# Designing a minibinder against UPF0235 protein BOV88_05375

The target is UPF0235 protein BOV88_05375, from sulfur-oxidizing symbionts.

Target sequence: MSEAWYRWKDNKLFLRLKILPRSKGNEYAGPHGDQFKVKILAPPVDGKANSHLIKMLAKDFGVTRNAVTLVKGESSRDKLVCIDSPTRMPIDLEMQE

Starting binder: QRRLSRRAIRFFRRLAERFRKRYRRSPRFRRLVRRFARQSDDPAVRAFARFIAGEGSYSGVVGPGDEEGKQRFAHAAQQFMNFVARARRQ

Predicted starting complex, target first:
Amino acid sequence: MSEAWYRWKDNKLFLRLKILPRSKGNEYAGPHGDQFKVKILAPPVDGKANSHLIKMLAKDFGVTRNAVTLVKGESSRDKLVCIDSPTRMPIDLEMQE
Amino acid sequence: QRRLSRRAIRFFRRLAERFRKRYRRSPRFRRLVRRFARQSDDPAVRAFARFIAGEGSYSGVVGPGDEEGKQRFAHAAQQFMNFVARARRQ
Repeated sequence: MSEAWYRWKDNKLFLRLKILPRSKGNEYAGPHGDQFKVKILAPPVDGKANSHLIKMLAKDFGVTRNAVTLVKGESSRDKLVCIDSPTRMPIDLEMQE
Repeated sequence: QRRLSRRAIRFFRRLAERFRKRYRRSPRFRRLVRRFARQSDDPAVRAFARFIAGEGSYSGVVGPGDEEGKQRFAHAAQQFMNFVARARRQ
């Protein structure tokens, strides 16, 4: 069986993300398979792209940046992110493909 | 299973309110809620499913002032979301 693109454990939201480059603006682009596509406006430098993603998620999920952890995929477009105790939900977890 | 903060309890309650709307509009979502409820004998899962189905207010299904009931409801909401996430891949 395939993994789900999200899972809750102990009030932490784990997200399997596929990061795609975008020339204008950020976008939550929707689920596809076992991942959720996120388009981000980011330079090609690895560290800055990850920092941009963390900042975006922290703002949109209503948490501080240290509540967002890049669990896997530091050098990859396929990332596992953990958001501790979100206070907002900017995406519909019930989205159907 | 960890104890949730008051803020987390309110967050999951708000998510459950959004699920009430979907329950009214989507036969597929109704089937998912019913299937989730059938797989458990936990009264909190039953309370959660009744709330989503529009069968009472939050205080009616949890009990006013029942702090442990609020905890169990929030945990049922988490379990439901994980159930839904897995069901989309079947």

All structures and binding effects described here are computed predictions, not measurements.

## The target's C-terminal stretch and the binder's helix 5

Had the binder carried tyrosine in place of Phe19, in helix 1, would it be predicted to hold the target more firmly?

Result: No, far less firmly. Phe19 rests against the target's Glu94, but the mutant yields no reliable bound structure. The added hydroxyl may be hard to accommodate, though there are no new contacts to confirm this. The starting design remains the incumbent, the best so far.

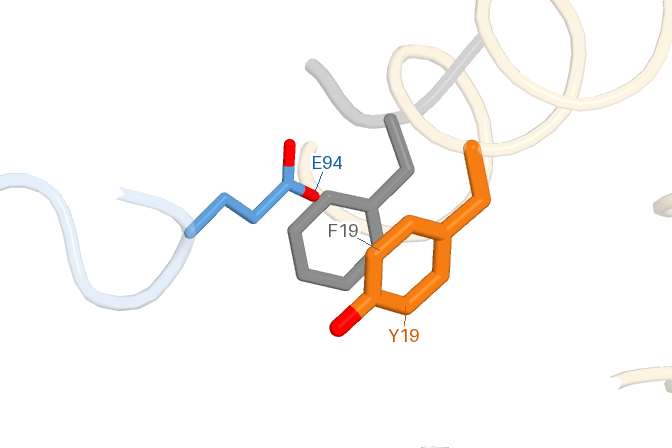
Tyrosine (orange) in place of the binder's Phe19 (gray), with the target's Glu94 (blue). In every panel, a dashed line is a polar contact in that particular model; the description keeps to bonds found in a majority of the models.

Could threonine in place of Arg88, in the binder's tail, give a tighter predicted hold?

Result: No, the hold stays similar, and the incumbent stands. Arg88 hydrogen-bonds to the backbone of the target's Met95, whereas the shorter threonine finds no lasting partner. The binder shifts: its Arg89 leaves the target's Ser2, and its Arg2 forms a salt bridge with the target's Asp84 while nearing the like-charged Lys12. These changes may cancel out.

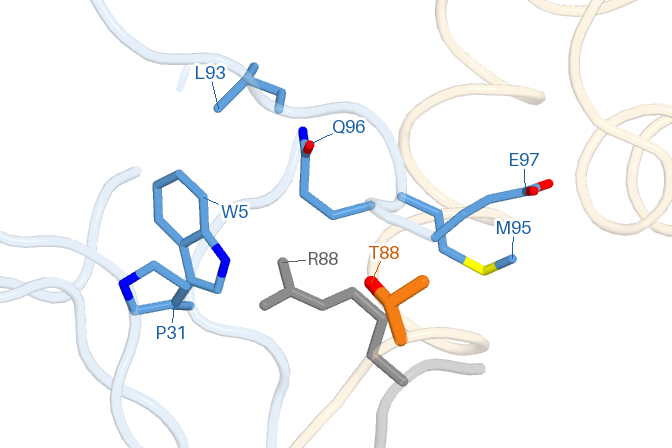
Threonine in place of Arg88, with the target's Trp5, Pro31, Leu93, Met95, Gln96 and Glu97.

Is glutamate in place of Gln79, in helix 5, neutral for predicted binding?

Result: No, it is highly beneficial, and this mutant becomes the incumbent. Neither side chain keeps a contact with the target. Elsewhere, the binder's Arg2 pairs with the target's Asp84, Gln78 hydrogen-bonds to the target's Asn11 backbone, and the binder's Arg88 meets the target's Gln96, while Arg89 leaves Ser2. The effect seems indirect: a negative charge might steady this arginine-rich binder.

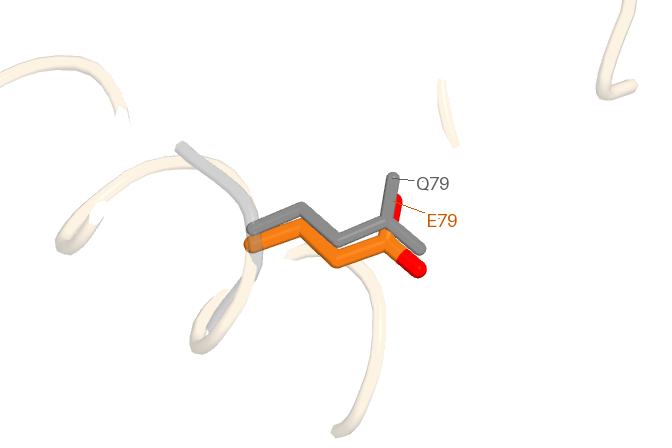
Glutamate in place of Gln79, with no target residue near enough to draw.

## Along helices 1 and 5

Is the mutant with phenylalanine in place of Ala8, in helix 1, predicted to bind more tightly than the incumbent?

Result: No, less tightly, so it is set aside. Alanine only grazes the target's Asn11, while the ring presses against Trp8, Asn11, Ser85 and Pro86. More contact need not mean a better fit, and a bulky nonpolar group probably crowds this partly polar site.

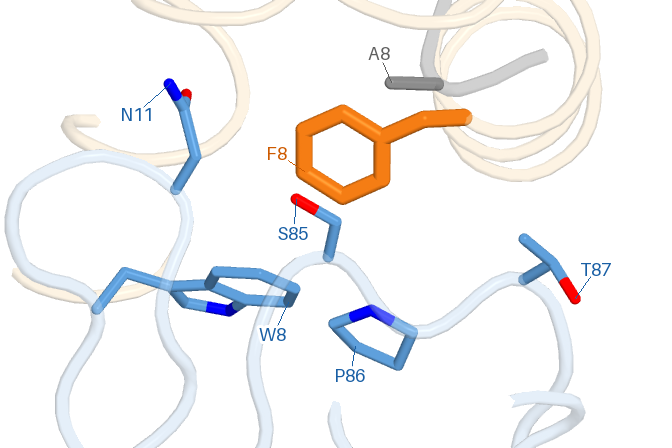
Phenylalanine in place of Ala8, with the target's Trp8, Asn11, Ser85, Pro86 and Thr87.

What does alanine in place of Leu15, in helix 1, do to the predicted strength of the complex?

Result: It weakens it greatly, and leucine stays. Contacts do not explain this, since neither Leu15 in the incumbent nor the alanine touches the target consistently. Leucine does meet the target's Met89 in the starting design, and its bulk may support that patch or the binder's own core.

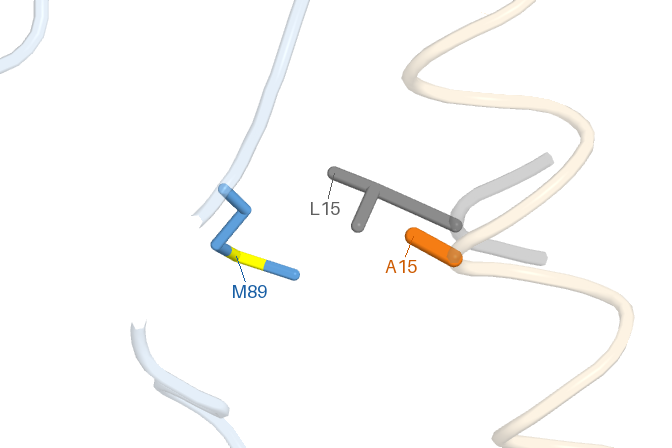
Alanine in place of Leu15, with the target's Met89.

With phenylalanine in place of Ala85, in helix 5, would the binder be expected to grip more firmly?

Result: No, far less firmly, and the mutation is dropped. Alanine sits against the target's Tyr6, and phenylalanine extends that contact to Glu3, Ala4 and Trp5. The binder's Met81 gains contact with the target's Tyr6 and Leu93, but Asn82 loses the target's Arg7. A small side chain likely lets the helix seat properly.

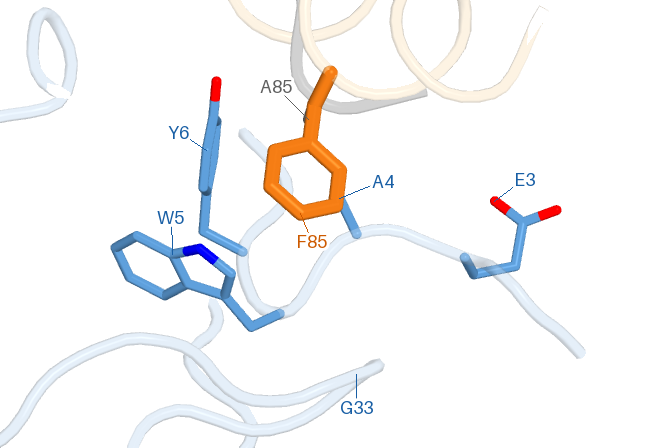
Phenylalanine in place of Ala85, with the target's Glu3, Ala4, Trp5, Tyr6 and Gly33.

Could valine in place of Phe12, in helix 1, tighten the modelled hold?

Result: No, the hold is much the same, and the incumbent stays. The ring lies against the target's Trp8 and Asn11, and valine keeps neither contact. The Gln78 bond to the target's Asn11 backbone and the Arg88 contact with its Gln96 also go, while Met81 picks up its Tyr6. An aromatic ring appears dispensable here.

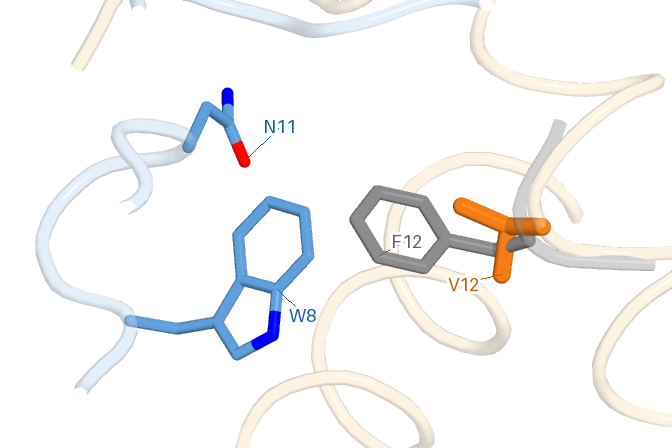
Valine in place of Phe12, with the target's Trp8 and Asn11.

Is tyrosine in place of Val84, in helix 5, a neutral change for computed binding?

Result: No, it is highly detrimental and is not kept. Valine just brushes the target's Tyr6 and Leu93, whereas tyrosine reaches Glu94. The binder's Met81 gains contact with the target's Tyr6 and Leu93, and Arg89 hydrogen-bonds to its Glu3 backbone. These gains do not account for the loss; the ring may simply be too large.

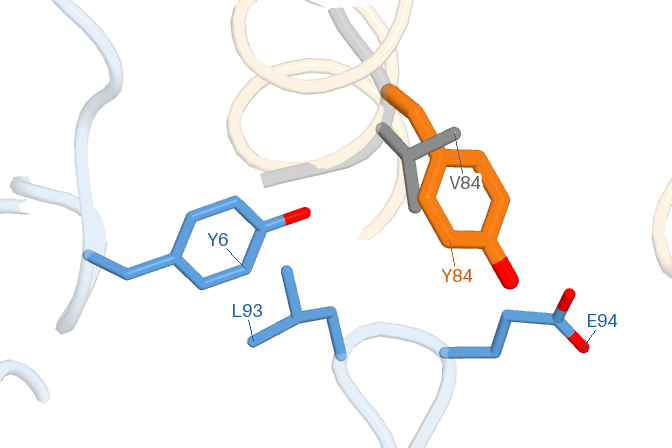
Tyrosine in place of Val84, with the target's Tyr6, Leu93 and Glu94.

Does the mutant with lysine in place of Arg22, in helix 1, bind more tightly than the incumbent in the prediction?

Result: No, about as tightly, so arginine stays. Arg22 only skims the target's Glu94, while lysine settles against it, as does the binder's Phe29. Met81 gains the target's Tyr6 and Leu93, and the binder's Arg88 loses Gln96. Either positive side chain seems to suit this acidic stretch.

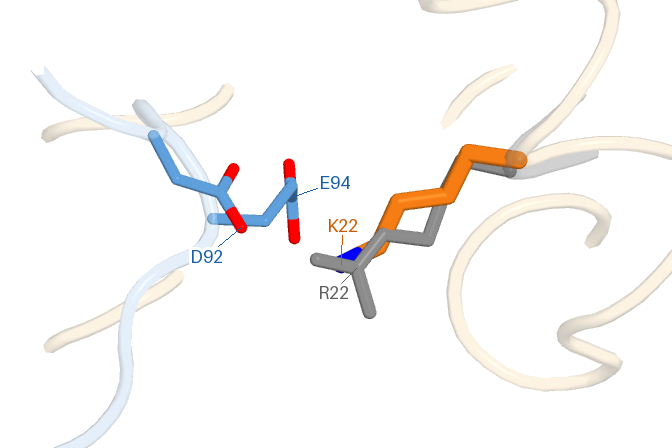
Lysine in place of Arg22, with the target's Asp92 and Glu94.

## Around the target's Trp8 and Asn11

What does glutamate in place of Gln78, in helix 5, do to the modelled strength of the complex?

Result: It weakens it, and the incumbent stands. Glutamine lies against the target's Trp8 and hydrogen-bonds to the Asn11 backbone. Glutamate keeps both interactions, touches Lys9 and bonds to the Asp10 backbone, but also brings its negative charge close to Asp10. Although Met81 gains the target's Tyr6 and Leu93, Arg2 loses its salt bridge to Asp84. Repulsion plausibly outweighs the added contacts.

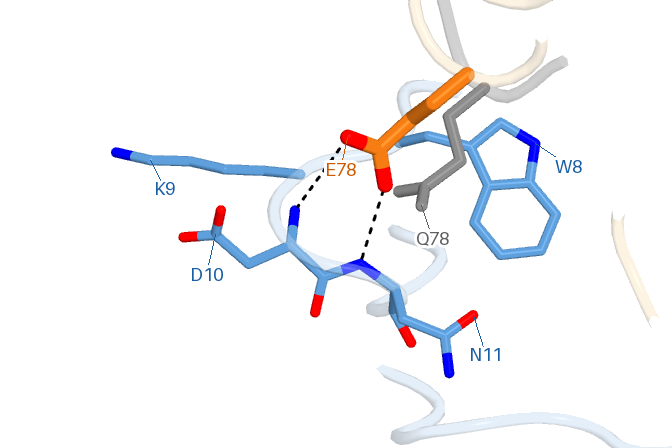
Glutamate in place of Gln78, with the target's Trp8, Lys9, Asp10 and Asn11.

Had the binder carried leucine in place of Gln78, would its predicted grip be firmer?

Result: No, far looser, so glutamine stays. Leucine touches the target's Trp8 and Asp10 but cannot make the hydrogen bond to Asn11, and the binder's Arg2 again loses the target's Asp84. Covering a polar loop without offering it a bonding partner is probably costly.

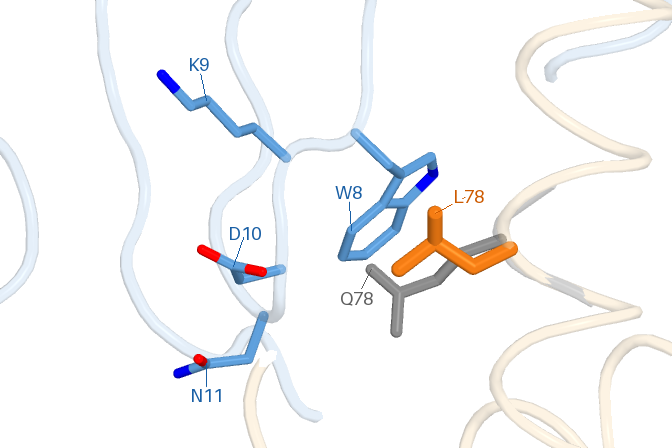
Leucine in place of Gln78, with the target's Trp8, Lys9, Asp10 and Asn11.

Could arginine in place of Asn82, in helix 5, give a tighter computed hold?

Result: No, a much looser one, and the mutant is discarded. Asparagine nestles against the target's Arg7 and Trp8 and hydrogen-bonds to the Trp8 backbone. With arginine, no trustworthy bound arrangement emerges. A long, positive side chain may fit poorly where a short amide meets the strand, especially beside the target's Arg7.

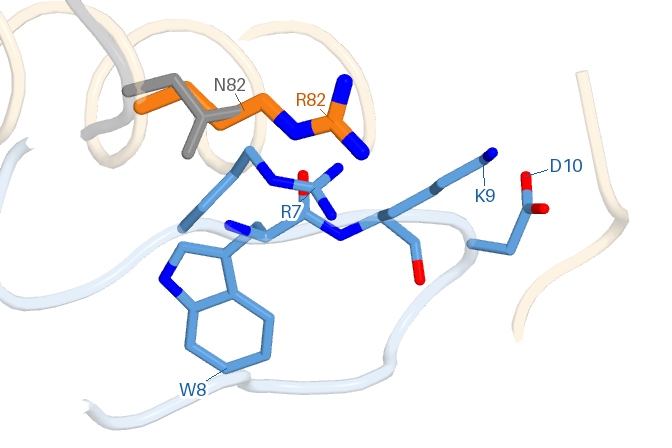
Arginine in place of Asn82, overlaid on the incumbent's pose, with the target's Arg7, Trp8, Lys9 and Asp10.

Is serine in place of Ala8, in helix 1, neutral as far as predicted binding goes?

Result: No, it is beneficial, and this mutant becomes the incumbent, carrying Glu79 with it. Where alanine only grazed the target's Asn11, serine hydrogen-bonds to it. The binder's Met81 also gains the target's Tyr6, while Arg88 loses Gln96. Taken with the phenylalanine result, this suggests a site that suits a small polar group.

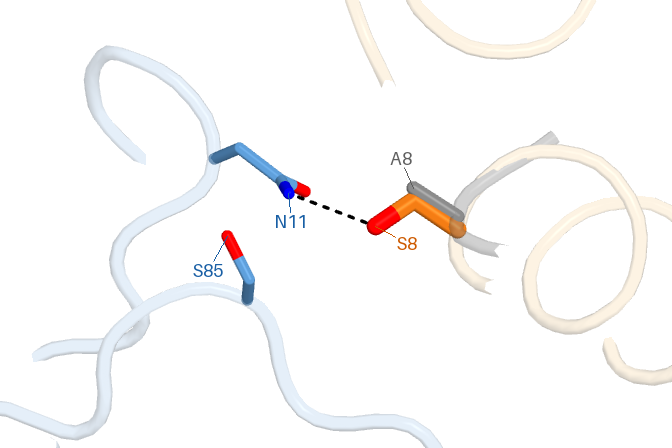
Serine in place of Ala8, with the target's Asn11 and Ser85.

Is the mutant with leucine in place of Phe11, in helix 1, expected to bind more tightly than the incumbent?

Result: No, roughly as tightly, so phenylalanine stays. Both side chains cover the target's loop from Pro86 to Met89, but only the ring reaches Trp8. The binder's Ser8 trades its bond to the target's Asn11 for bonds to the Ser85 and Pro86 backbone. Arg2 gives up its bond to the target's Asp10 backbone and bonds to Asn11 through its own backbone. Nonpolar cover of the loop may matter more than aromaticity.

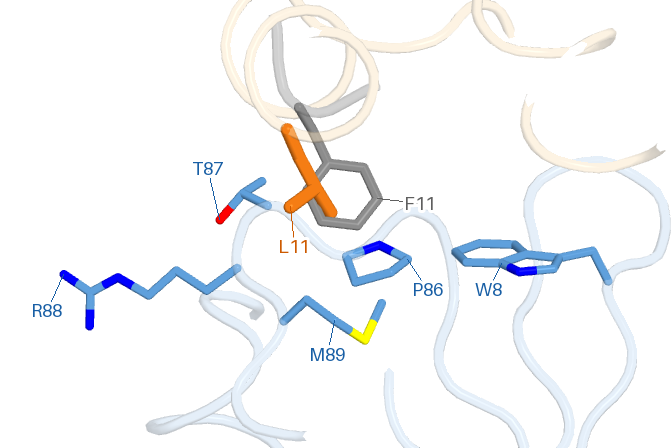
Leucine in place of Phe11, with the target's Trp8, Pro86, Thr87, Arg88 and Met89.

## The binder's tail and the face toward Trp8

What does arginine in place of Gln90, the binder's C-terminal residue, do to the computed strength of the complex?

Result: Nothing notable, and the incumbent remains. Glutamine has only a glancing contact with the target's Glu97, and arginine forms no stable contact despite its opposite charge. The binder's Arg22 settles against the target's Glu94 without evident benefit. The chain end may be too mobile to hold a salt bridge.

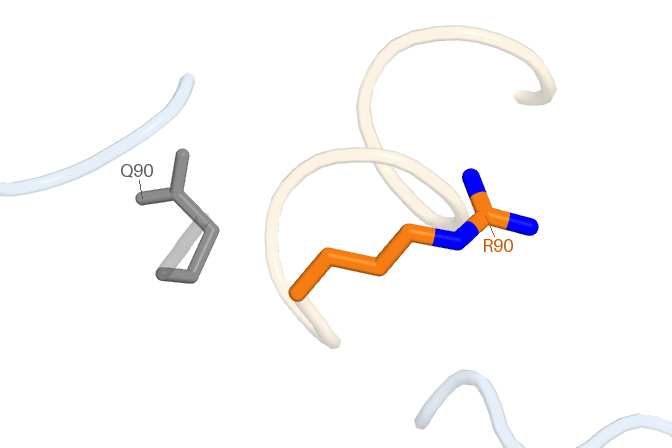
Arginine in place of Gln90, with the earlier binder overlaid on the new pose and no target residue near enough to draw.

With isoleucine in place of Met81, in helix 5, would the modelled binder hold on more firmly?

Result: No, less firmly, and methionine stays. Both residues hydrogen-bond through their backbone to the target's Tyr6 and lie against Tyr6 and Trp8, and isoleucine adds Leu93. However, the binder's Gln78, which in this incumbent bonds to both the backbone and side chain of the target's Asn11, loses those bonds. The stiffer, branched side chain may nudge the helix out of position.

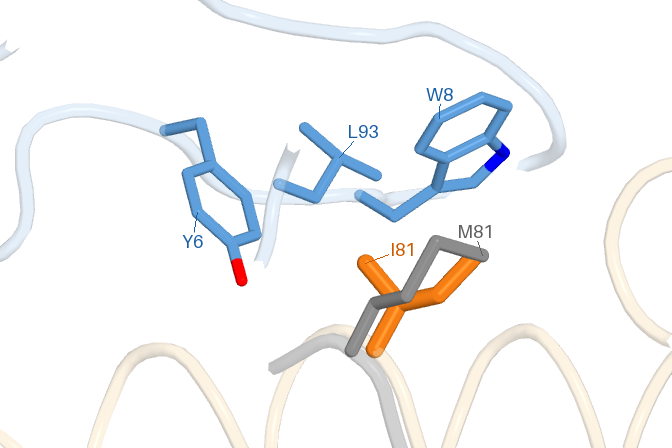
Isoleucine in place of Met81, with the target's Tyr6, Trp8 and Leu93.

Could proline in place of Gln90 tighten the predicted hold?

Result: No, the hold stays similar, and the mutation is not adopted. The faint contact with the target's Glu97 disappears and nothing replaces it. Since arginine is tolerated too, this position seems to contribute little.

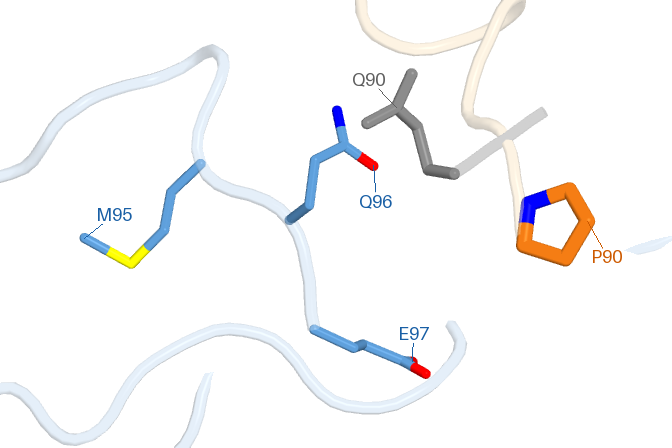
Proline in place of Gln90, with the target's Met95, Gln96 and Glu97.

Is lysine in place of Gln78 a neutral change for modelled binding?

Result: No, it is detrimental, and the incumbent stands. Lysine stays against the target's Trp8 but exchanges glutamine's bonds to Asn11 for a bond to the Asp10 backbone. The binder's Arg14 gains a bond to the target's Thr87 backbone, yet Arg2 loses its links to Asp10 and Asp84, and Ser8 its bond to Asn11. With either charge unfavorable and leucine more so, a neutral amide seems the best match for this loop.

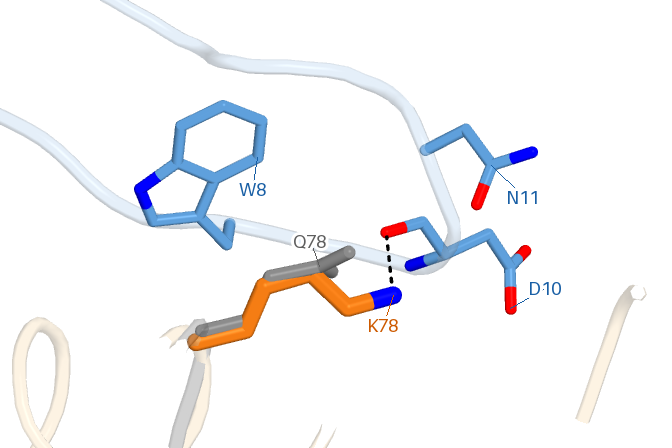
Lysine in place of Gln78, with the target's Trp8, Asp10 and Asn11.

Is the mutant with arginine in place of Phe12 predicted to bind more tightly than the incumbent?

Result: No, far less tightly, so it is dropped. Arginine still touches the target's Trp8 but loses Asn11. The binder's Arg2 also loses its links to the target's Asp10 and Asp84, and Leu15 no longer meets Met89. Because valine is tolerated, the likely problem is a long, charged side chain in a nonpolar spot, rather than the missing ring.

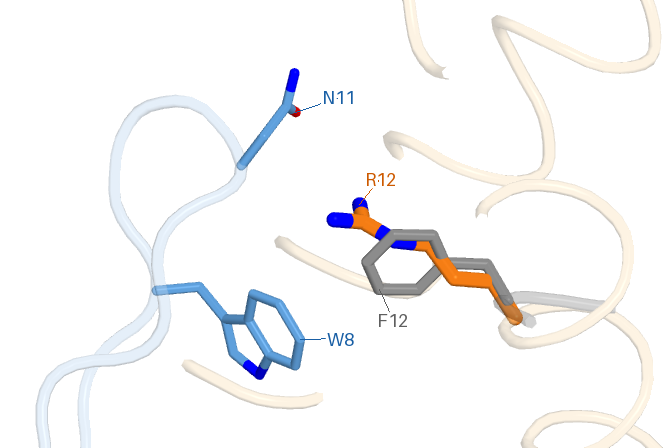
Arginine in place of Phe12, with the target's Trp8 and Asn11.

## What this target wants from a binder

The best design has glutamate in place of Gln79 and serine in place of Ala8, and is predicted to bind far better than the starting design.

Final binder: QRRLSRRSIRFFRRLAERFRKRYRRSPRFRRLVRRFARQSDDPAVRAFARFIAGEGSYSGVVGPGDEEGKQRFAHAAQEFMNFVARARRQ

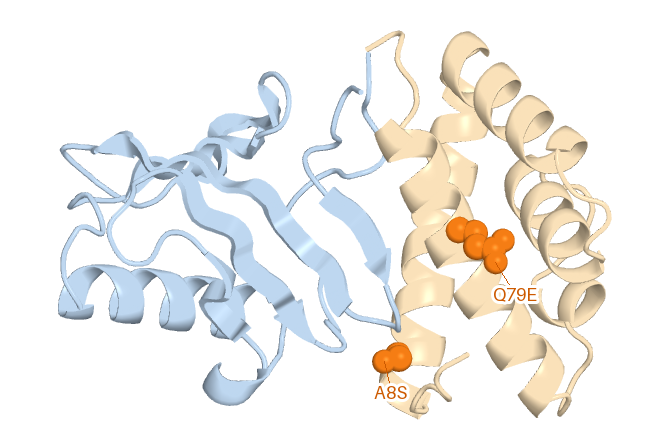
The final complex, with the target in pale blue, the binder in pale orange and the mutated side chains Ser8 and Glu79 as orange spheres.

The predictions favor a binder that surrounds the target's Trp8 with Phe11 and Phe12 from helix 1 and Gln78, Met81 and Asn82 from helix 5. Positions 11 and 12 suit nonpolar side chains, with leucine and valine, respectively, tolerated. Methionine is preferred to isoleucine at 81. The neutral amides Gln78 and Asn82 supply hydrogen bonds to the target's Asn11 and the Trp8 backbone. Nearby, a small polar Ser8 bonds to the target's Asn11, and the binder's Arg2 links to its Asp10 and Asp84.

Toward the target's C-terminus, the models favor keeping the binder's Leu15 against Met89 and Phe19 against Glu94. The binder's Arg18 and Arg22 form salt bridges with the target's Glu94 and Asp92, though lysine serves about as well at 22. Glutamate at 79 is strongly favored without touching the target, while the tail mutations tried at 88 and 90 make little difference.

The predictions argue against aromatic bulk at binder positions 8, 84 and 85, arginine at 12 or 82, a charge or leucine at 78, alanine at 15 and tyrosine at 19. They favor a close fit with well-matched polar groups over simply touching more of the target.